Interface mutations in a minibinder against a Nonlabens response regulatory protein

The target was a response regulatory domain-containing protein from Nonlabens, and the sequence used may represent a single domain of it.

Target sequence: MQRKNIVYIEDRLEDIQLFKRIIKKEFSDSNFISFDDSEKVRHLIENNEFEKIRPDLIFIDLKMPKISGLELLGDLNKQEFRRIPKIMFSSSTINSDIEHAYNLGANSYVEKPKSFQSLKYTVVSAVKYWVEINLS

Starting minibinder, 69 residues: QPYYSLEFYSDSLIKKLAKMKGGEEAKKVFKEYMAEMLGFEIDENDKELIPVLKKMLKELIKEIKKANQ

The site on the target combined a helical stretch, bearing Glu14, Asp15, Leu18, Lys20, Arg21 and Lys25, with a loop running from Lys112 into a helix at Phe116. In the starting design, the binder's N-terminal loop placed Tyr3, Tyr4, Glu7 and Phe8 against this surface. Its second helix met target Phe116, while the following loop and third helix lay along the target's helical stretch. All structures were modeled, and every effect on binding is a prediction rather than a measurement.

In step 1, E48R with M56K was predicted to be very harmful to binding relative to the starting design. Binder Glu48, in the third helix, had formed salt bridges with target Lys20 and Arg21, and Met56 had packed against target Glu14. The variant could not be placed reliably. Arginine may have turned an attraction into a repulsion, although its effect was not separated from that of Lys56.

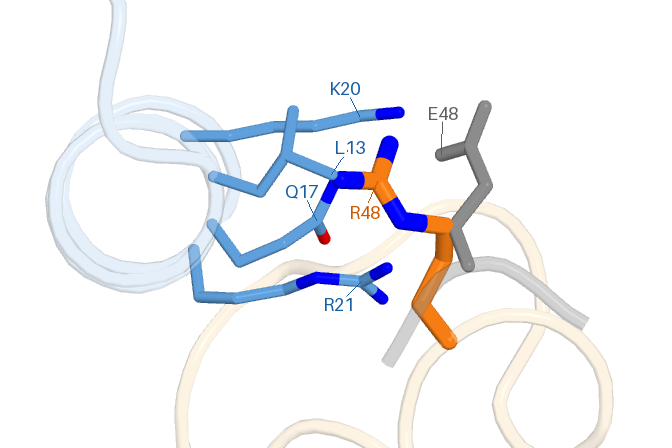
E48R near target Gln17, Lys20 and Arg21, with the variant laid onto the earlier pose (old side chain gray, new side chain orange, target residues blue). Here and below, any dashes link polar atoms that lie close in one sampled model; the text goes by what most predictions agree on, which may be fewer bonds.

When L49V and V52A were introduced in step 2, the computed verdict was severe impairment. In the binder's third helix, Leu49 had rested on target Arg21, and Val52 on target Leu13, Glu14 and Gln17. No dependable pose emerged. Both mutations shortened nonpolar side chains, which plausibly left the two helices poorly packed.

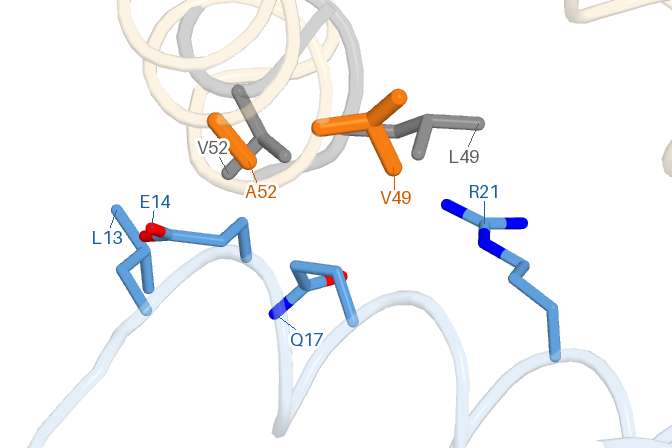
V52A and L49V beside target Leu13, Glu14, Gln17 and Arg21.

Step 3 evaluated G39F, E48Y and L49H, and this binder was predicted to bind far more weakly than the current lead, still the starting design. The backbone of binder Gly39, in a loop, had hydrogen-bonded to target Lys25. The mutations could have strained that loop, and they also removed the charge at position 48 and made position 49 more polar. With the pose uncertain, these possibilities could not be distinguished.

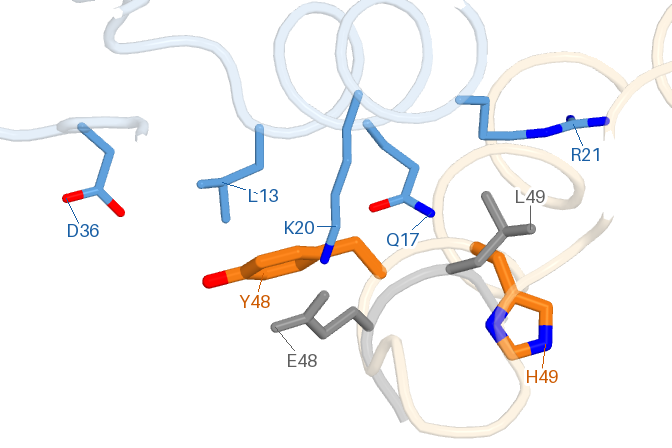
E48Y and L49H with target Leu13, Gln17, Lys20, Arg21 and Asp36.

With Y3L and L49F in step 4, the binder's predicted hold on the target tightened. Binder Tyr3 had packed on target Arg12, Asp15 and Lys112 and hydrogen-bonded to the Pro113 backbone. Leu3 instead touched target Glu14 and made a backbone hydrogen bond to Arg12. Binder Phe49 extended the leucine's contact with target Arg21 to Gln17 and Leu18, suggesting that a flat, nonpolar ring covered this patch more fully.

Elsewhere, binder Phe8 gained a backbone hydrogen bond with target Phe116 and packing on Leu119, and the backbone of binder Met37 bonded to target Lys120. Binder Glu48 lost its bridge to target Arg21, while binder Met56 and the like-charged Glu59 drew away from target Glu14. Neither mutation was tested alone, and both were carried forward in the new lead.

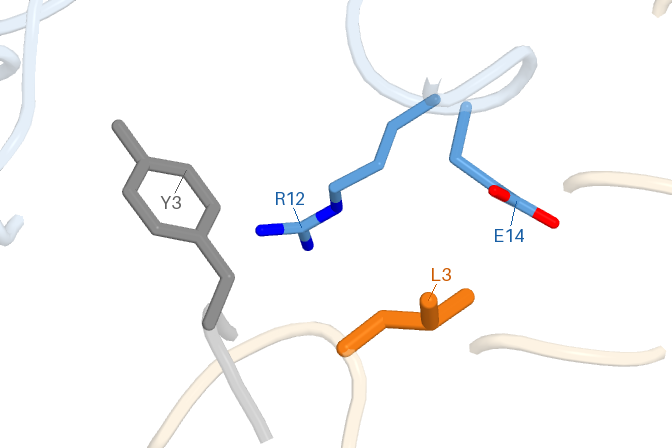
Y3L beside target Arg12 and Glu14, with the old binder laid onto the new pose.

In step 5, E7R with L38I proved strongly detrimental to modeled binding. Binder Glu7 had packed against target Lys114, whereas Arg7 only grazed it. Ile38, in the binder's second helix, kept the leucine's contacts with target Arg21 and Phe116. Binder Phe8, though unchanged, lost its backbone hydrogen bonds to target Lys114 and Phe116 and its packing on Leu119. A positive charge beside the lysine may have displaced the loop, but a contribution from Ile38 could not be excluded.

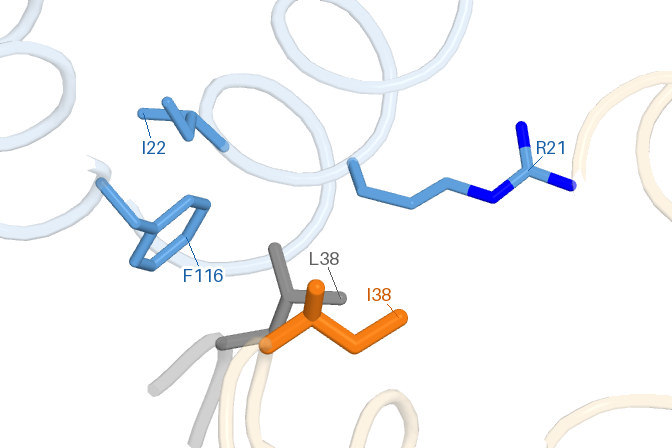
L38I next to target Arg21, Ile22 and Phe116.

Introducing F8Y, E48R and K55R in step 6 led to a forecast of much poorer binding. Binder Phe8 had nestled among target Leu18, Ser115, Phe116 and Leu119, a largely nonpolar setting that might not accommodate a hydroxyl. Binder Glu48 and Lys55 had paired with target Lys20 and Glu14, respectively. Arginine reversed the first charge and preserved the second, and the model found no convincing arrangement for the combination.

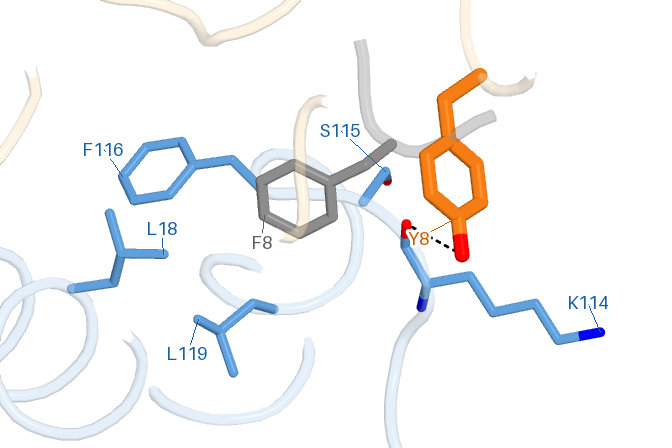
F8Y among target Leu18, Lys114, Ser115, Phe116 and Leu119.

Step 7 tested Y4D, E48Y and K55S, giving a binder expected to bind much less strongly than the current lead. Binder Tyr4 had packed on target Glu14 and Leu18 and hydrogen-bonded to both the side chain and backbone of Asp15. Aspartate would bring a negative charge to this acidic patch, while the other mutations removed the charges that paired with target Lys20 and Glu14. The variant's position was unresolved.

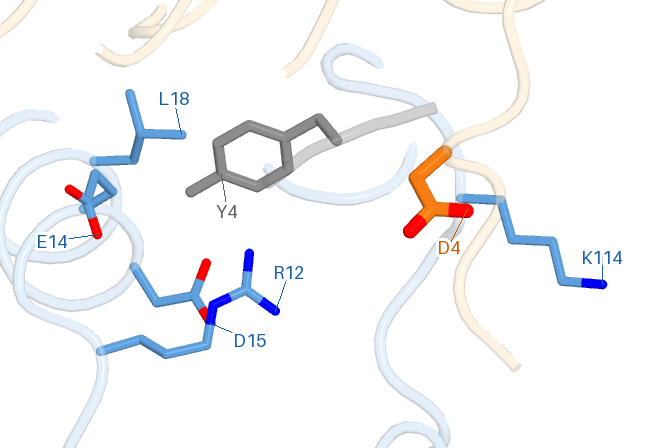
Y4D near target Glu14, Asp15 and Leu18, with the variant laid onto the earlier pose.

With Y4L and F49D in step 8, the modeled grip loosened greatly, and no reliable complex was obtained. Leucine lacked the hydroxyl that binder Tyr4 could offer to target Asp15. Asp49 might in principle have paired with target Arg21, but it gave up the ring that had also covered Gln17 and Leu18. Either loss could have been responsible.

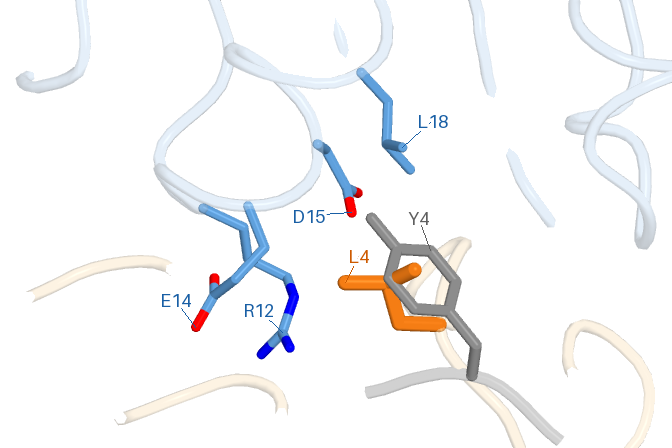
Y4L beside target Arg12, Glu14, Asp15 and Leu18.

For predicted binding, Y4W, E7Y and G39Y in step 9 were highly damaging. Large rings replaced the binder residues that had met target Asp15, Lys114 and Lys25, respectively, and no trustworthy pose remained. Tryptophan changed the shape and hydrogen-bonding geometry at position 4, and tyrosine at position 39 may have restricted a loop that relied on glycine's flexibility.

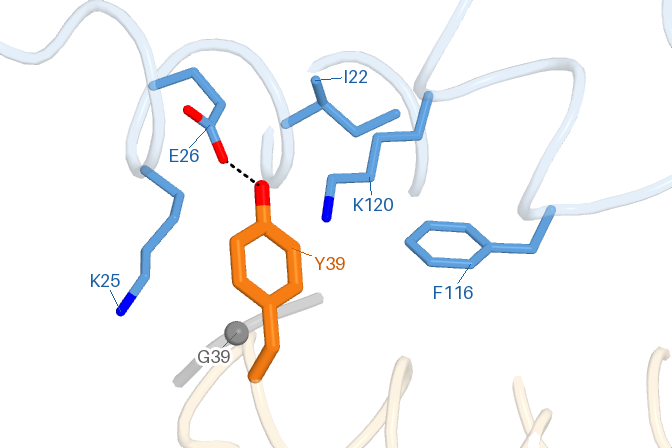
G39Y near target Ile22, Lys25, Glu26, Phe116 and Lys120.

Once E48D, V52M and K55F were introduced in step 10, the prediction was a steep decline in binding. All lay in the binder's third helix. Asp48 kept the charge that had attracted target Lys20 but shortened its reach, Met52 added length where valine had fitted against target Glu14 and Gln17, and Phe55 could not form a salt bridge with Glu14. The placement was too uncertain to show which mattered most.

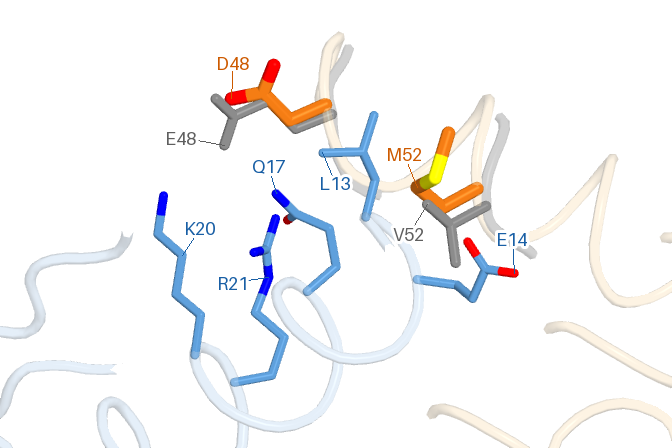
V52M and E48D facing target Leu13, Glu14, Gln17, Lys20 and Arg21.

Step 11 examined Y4L, F8Y and D46E, and computed binding was far weaker than for the current lead. Binder Asp46, in the loop before the third helix, had formed a salt bridge with target Arg21. Glutamate retained that charge, yet the variant had no well-defined pose. Moving a hydroxyl from position 4, near polar partners, to position 8, near nonpolar ones, was a plausible but unproven cause.

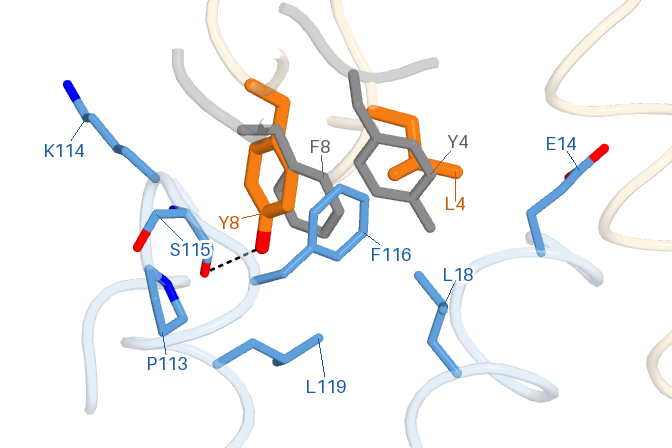
F8Y and Y4L with target Glu14, Leu18, Lys114, Phe116 and Leu119.

With E7P and D46S in step 12, the expected hold slackened markedly. Proline would constrain the binder's backbone just before Phe8, which had hydrogen-bonded to the main chain of target Lys114 and Phe116. Serine removed the charge opposite target Arg21. The model could not dock the variant with confidence, so both explanations remained inferences.

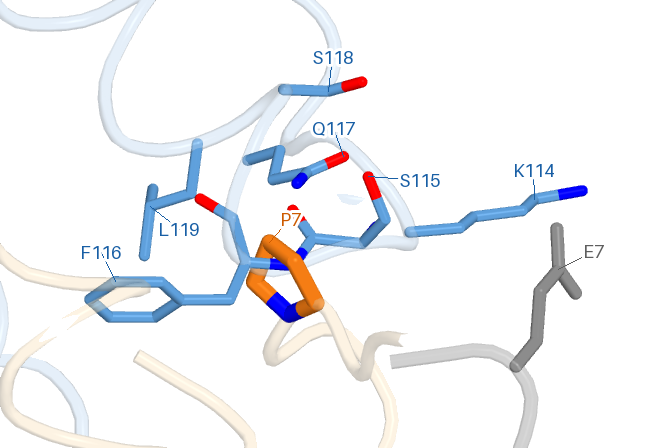
E7P near target Lys114, Ser115 and Phe116, with the variant laid onto the earlier pose.

In step 13, F8W with F49Y was computed to be very unfavorable for binding. Both binder phenylalanines had touched target Leu18, with Phe8 also against Phe116 and Leu119 and Phe49 against Gln17 and Arg21. Although the replacements were aromatic, no credible pose was found. At least one of these spaces apparently tolerated extra bulk or polarity poorly.

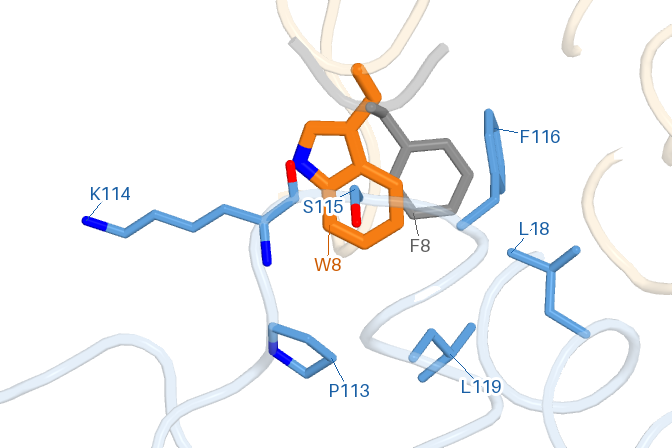
F8W among target Leu18, Pro113, Lys114, Phe116 and Leu119.

On introducing L3E and G39E in step 14, the predicted result was a large loss of binding. Binder Leu3 had packed on target Glu14, so glutamate there risked repulsion. Glu39 might have attracted target Lys25, but the existing bond came from the binder's backbone, whose shape may have depended on glycine. The variant's contacts could not be established.

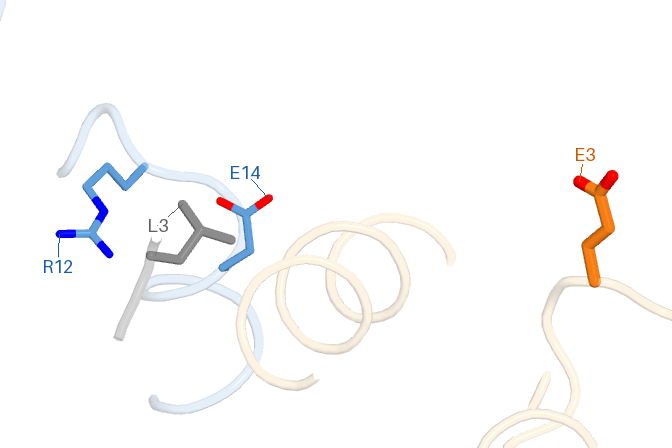
L3E beside target Arg12 and Glu14, with the variant laid onto the earlier pose.

Step 15 evaluated P2S, F40A and M56L, and this binder was predicted to bind more strongly than the current lead. Binder Pro2 had made no consistent contact, whereas Ser2 hydrogen-bonded to the backbone of target Pro113 and packed on Lys114. Binder Leu56 packed on target Glu14, where methionine had only brushed Leu18. Ala40 gave up the phenylalanine's contacts with target Arg21 and Lys25, which were evidently dispensable in this combination.

The binder's N-terminus also rearranged. Gln1 reached target Arg12, and Leu3 gained packing on target Asp15 and Leu18 but lost its bond to Arg12. Binder Tyr4 lost contact with target Glu14 and the Asp15 backbone. Replacing the rigid proline may have let the loop settle differently, although no mutation was isolated. All three were carried forward.

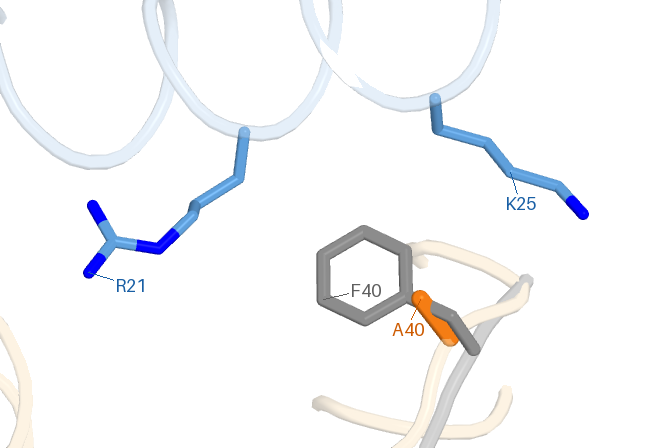
F40A beside target Arg21 and Lys25.

With E7R, M37Y and D46N in step 16, the modeled hold became far looser, and the pose was indeterminate. Binder Met37, in the second helix, had packed on target Phe116 and bonded through its backbone to Lys120, and a rigid tyrosine may have fitted less well. Arg7 again put a positive charge near target Lys114, while Asn46 removed the acid that had paired with target Arg21.

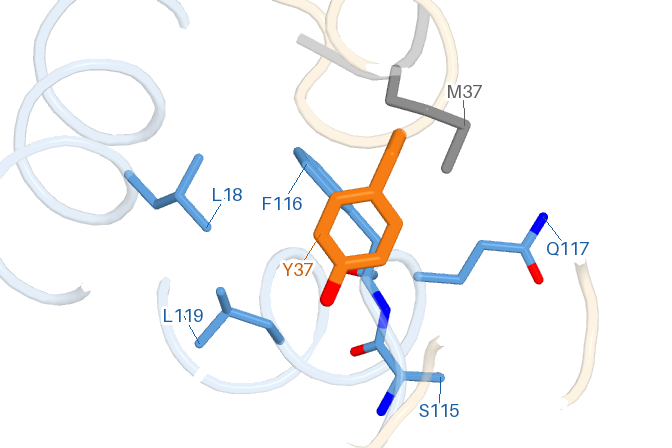
M37Y near target Leu18, Phe116, Gln117 and Leu119, with the variant laid onto the earlier pose.

In step 17, M34V with E48K was predicted to harm binding substantially. Binder Met34 had reached from the second helix to target Phe116, a distance that valine might not span. Lys48 set a like charge opposite target Lys20. No secure placement resulted, as with every variant that replaced Glu48, although each of those also carried other mutations.

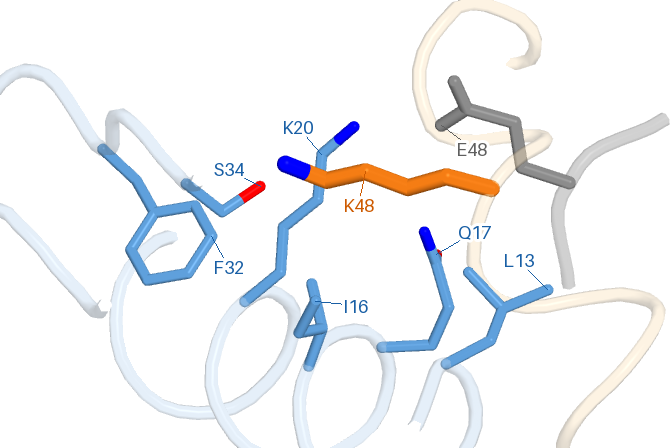
E48K near target Leu13, Gln17 and Lys20, with the variant laid onto the earlier pose.

When K27F and N68K were introduced in step 18, the computed verdict was improvement. Position 27 lay in the binder's second helix and position 68 at the end of its third. Neither made a lasting contact with the target before or after mutation, so the contacts did not explain the gain. An effect on the binder's own fold was possible. Both mutations were retained.

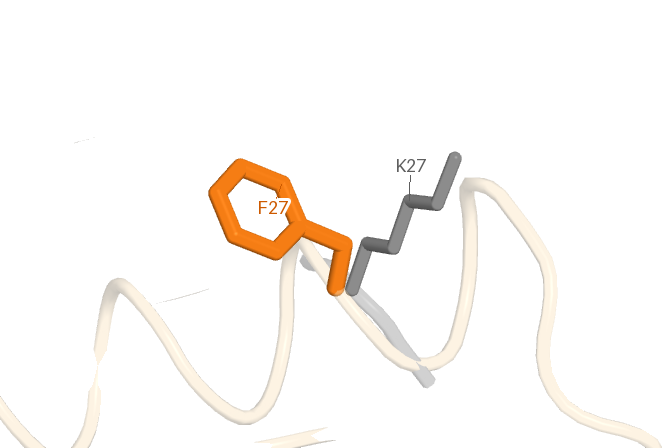
K27F in the binder, with no target residue close enough to be drawn.

The design from step 18 was the best overall, with a confidently modeled interface and predicted binding far better than at the start. It carried P2S, Y3L, K27F, F40A, L49F, M56L and N68K.

Final sequence: QSLYSLEFYSDSLIKKLAKMKGGEEAFKVFKEYMAEMLGAEIDENDKEFIPVLKKLLKELIKEIKKAKQ

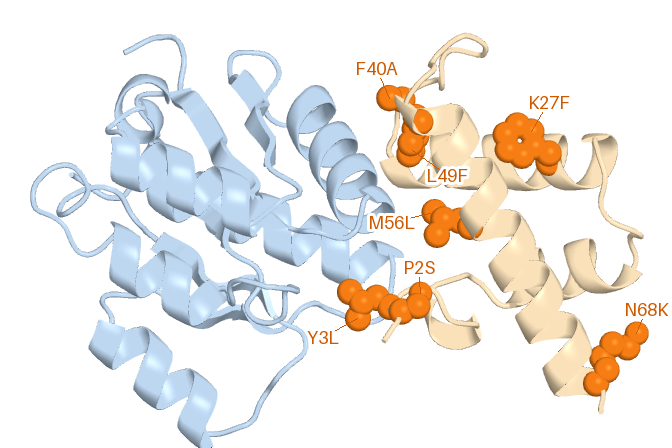
The whole final complex, with the target in pale blue, the binder in pale orange and side chains differing from the start as orange spheres.

Taken together, the predictions favored a nonpolar center on target Leu18, Phe116 and Leu119. Binder Phe8 filled this region and paired its backbone with target Lys114 and Phe116, while binder Met34, Met37 and Leu38 surrounded Phe116. Phenylalanine at binder position 49 covered target Gln17, Leu18 and Arg21, flanked by compact aliphatic side chains at 52 and 56. Tyrosine at position 4 supplied both packing and a hydrogen bond to target Asp15. Binder Leu3 finished against target Lys112, and its shifting partners suggested a less specific role.

Around that center, the models favored complementary charges: binder Asp46 opposite target Arg21, Glu48 opposite Lys20, Lys55 opposite Glu14, and Glu7 beside Lys114. Glycine at binder position 39 suited the backbone bond to target Lys25. Binder Glu59 again lay near target Glu14, a like-charge pairing that no step tested directly. Because mutations always came in groups, these preferences remained inferences. The predictions argued against positive charge at binder positions 7 and 48, acids at 3 and 4, larger or more polar rings at 8 and 49, smaller side chains at 49, and replacement of Tyr4 or Gly39.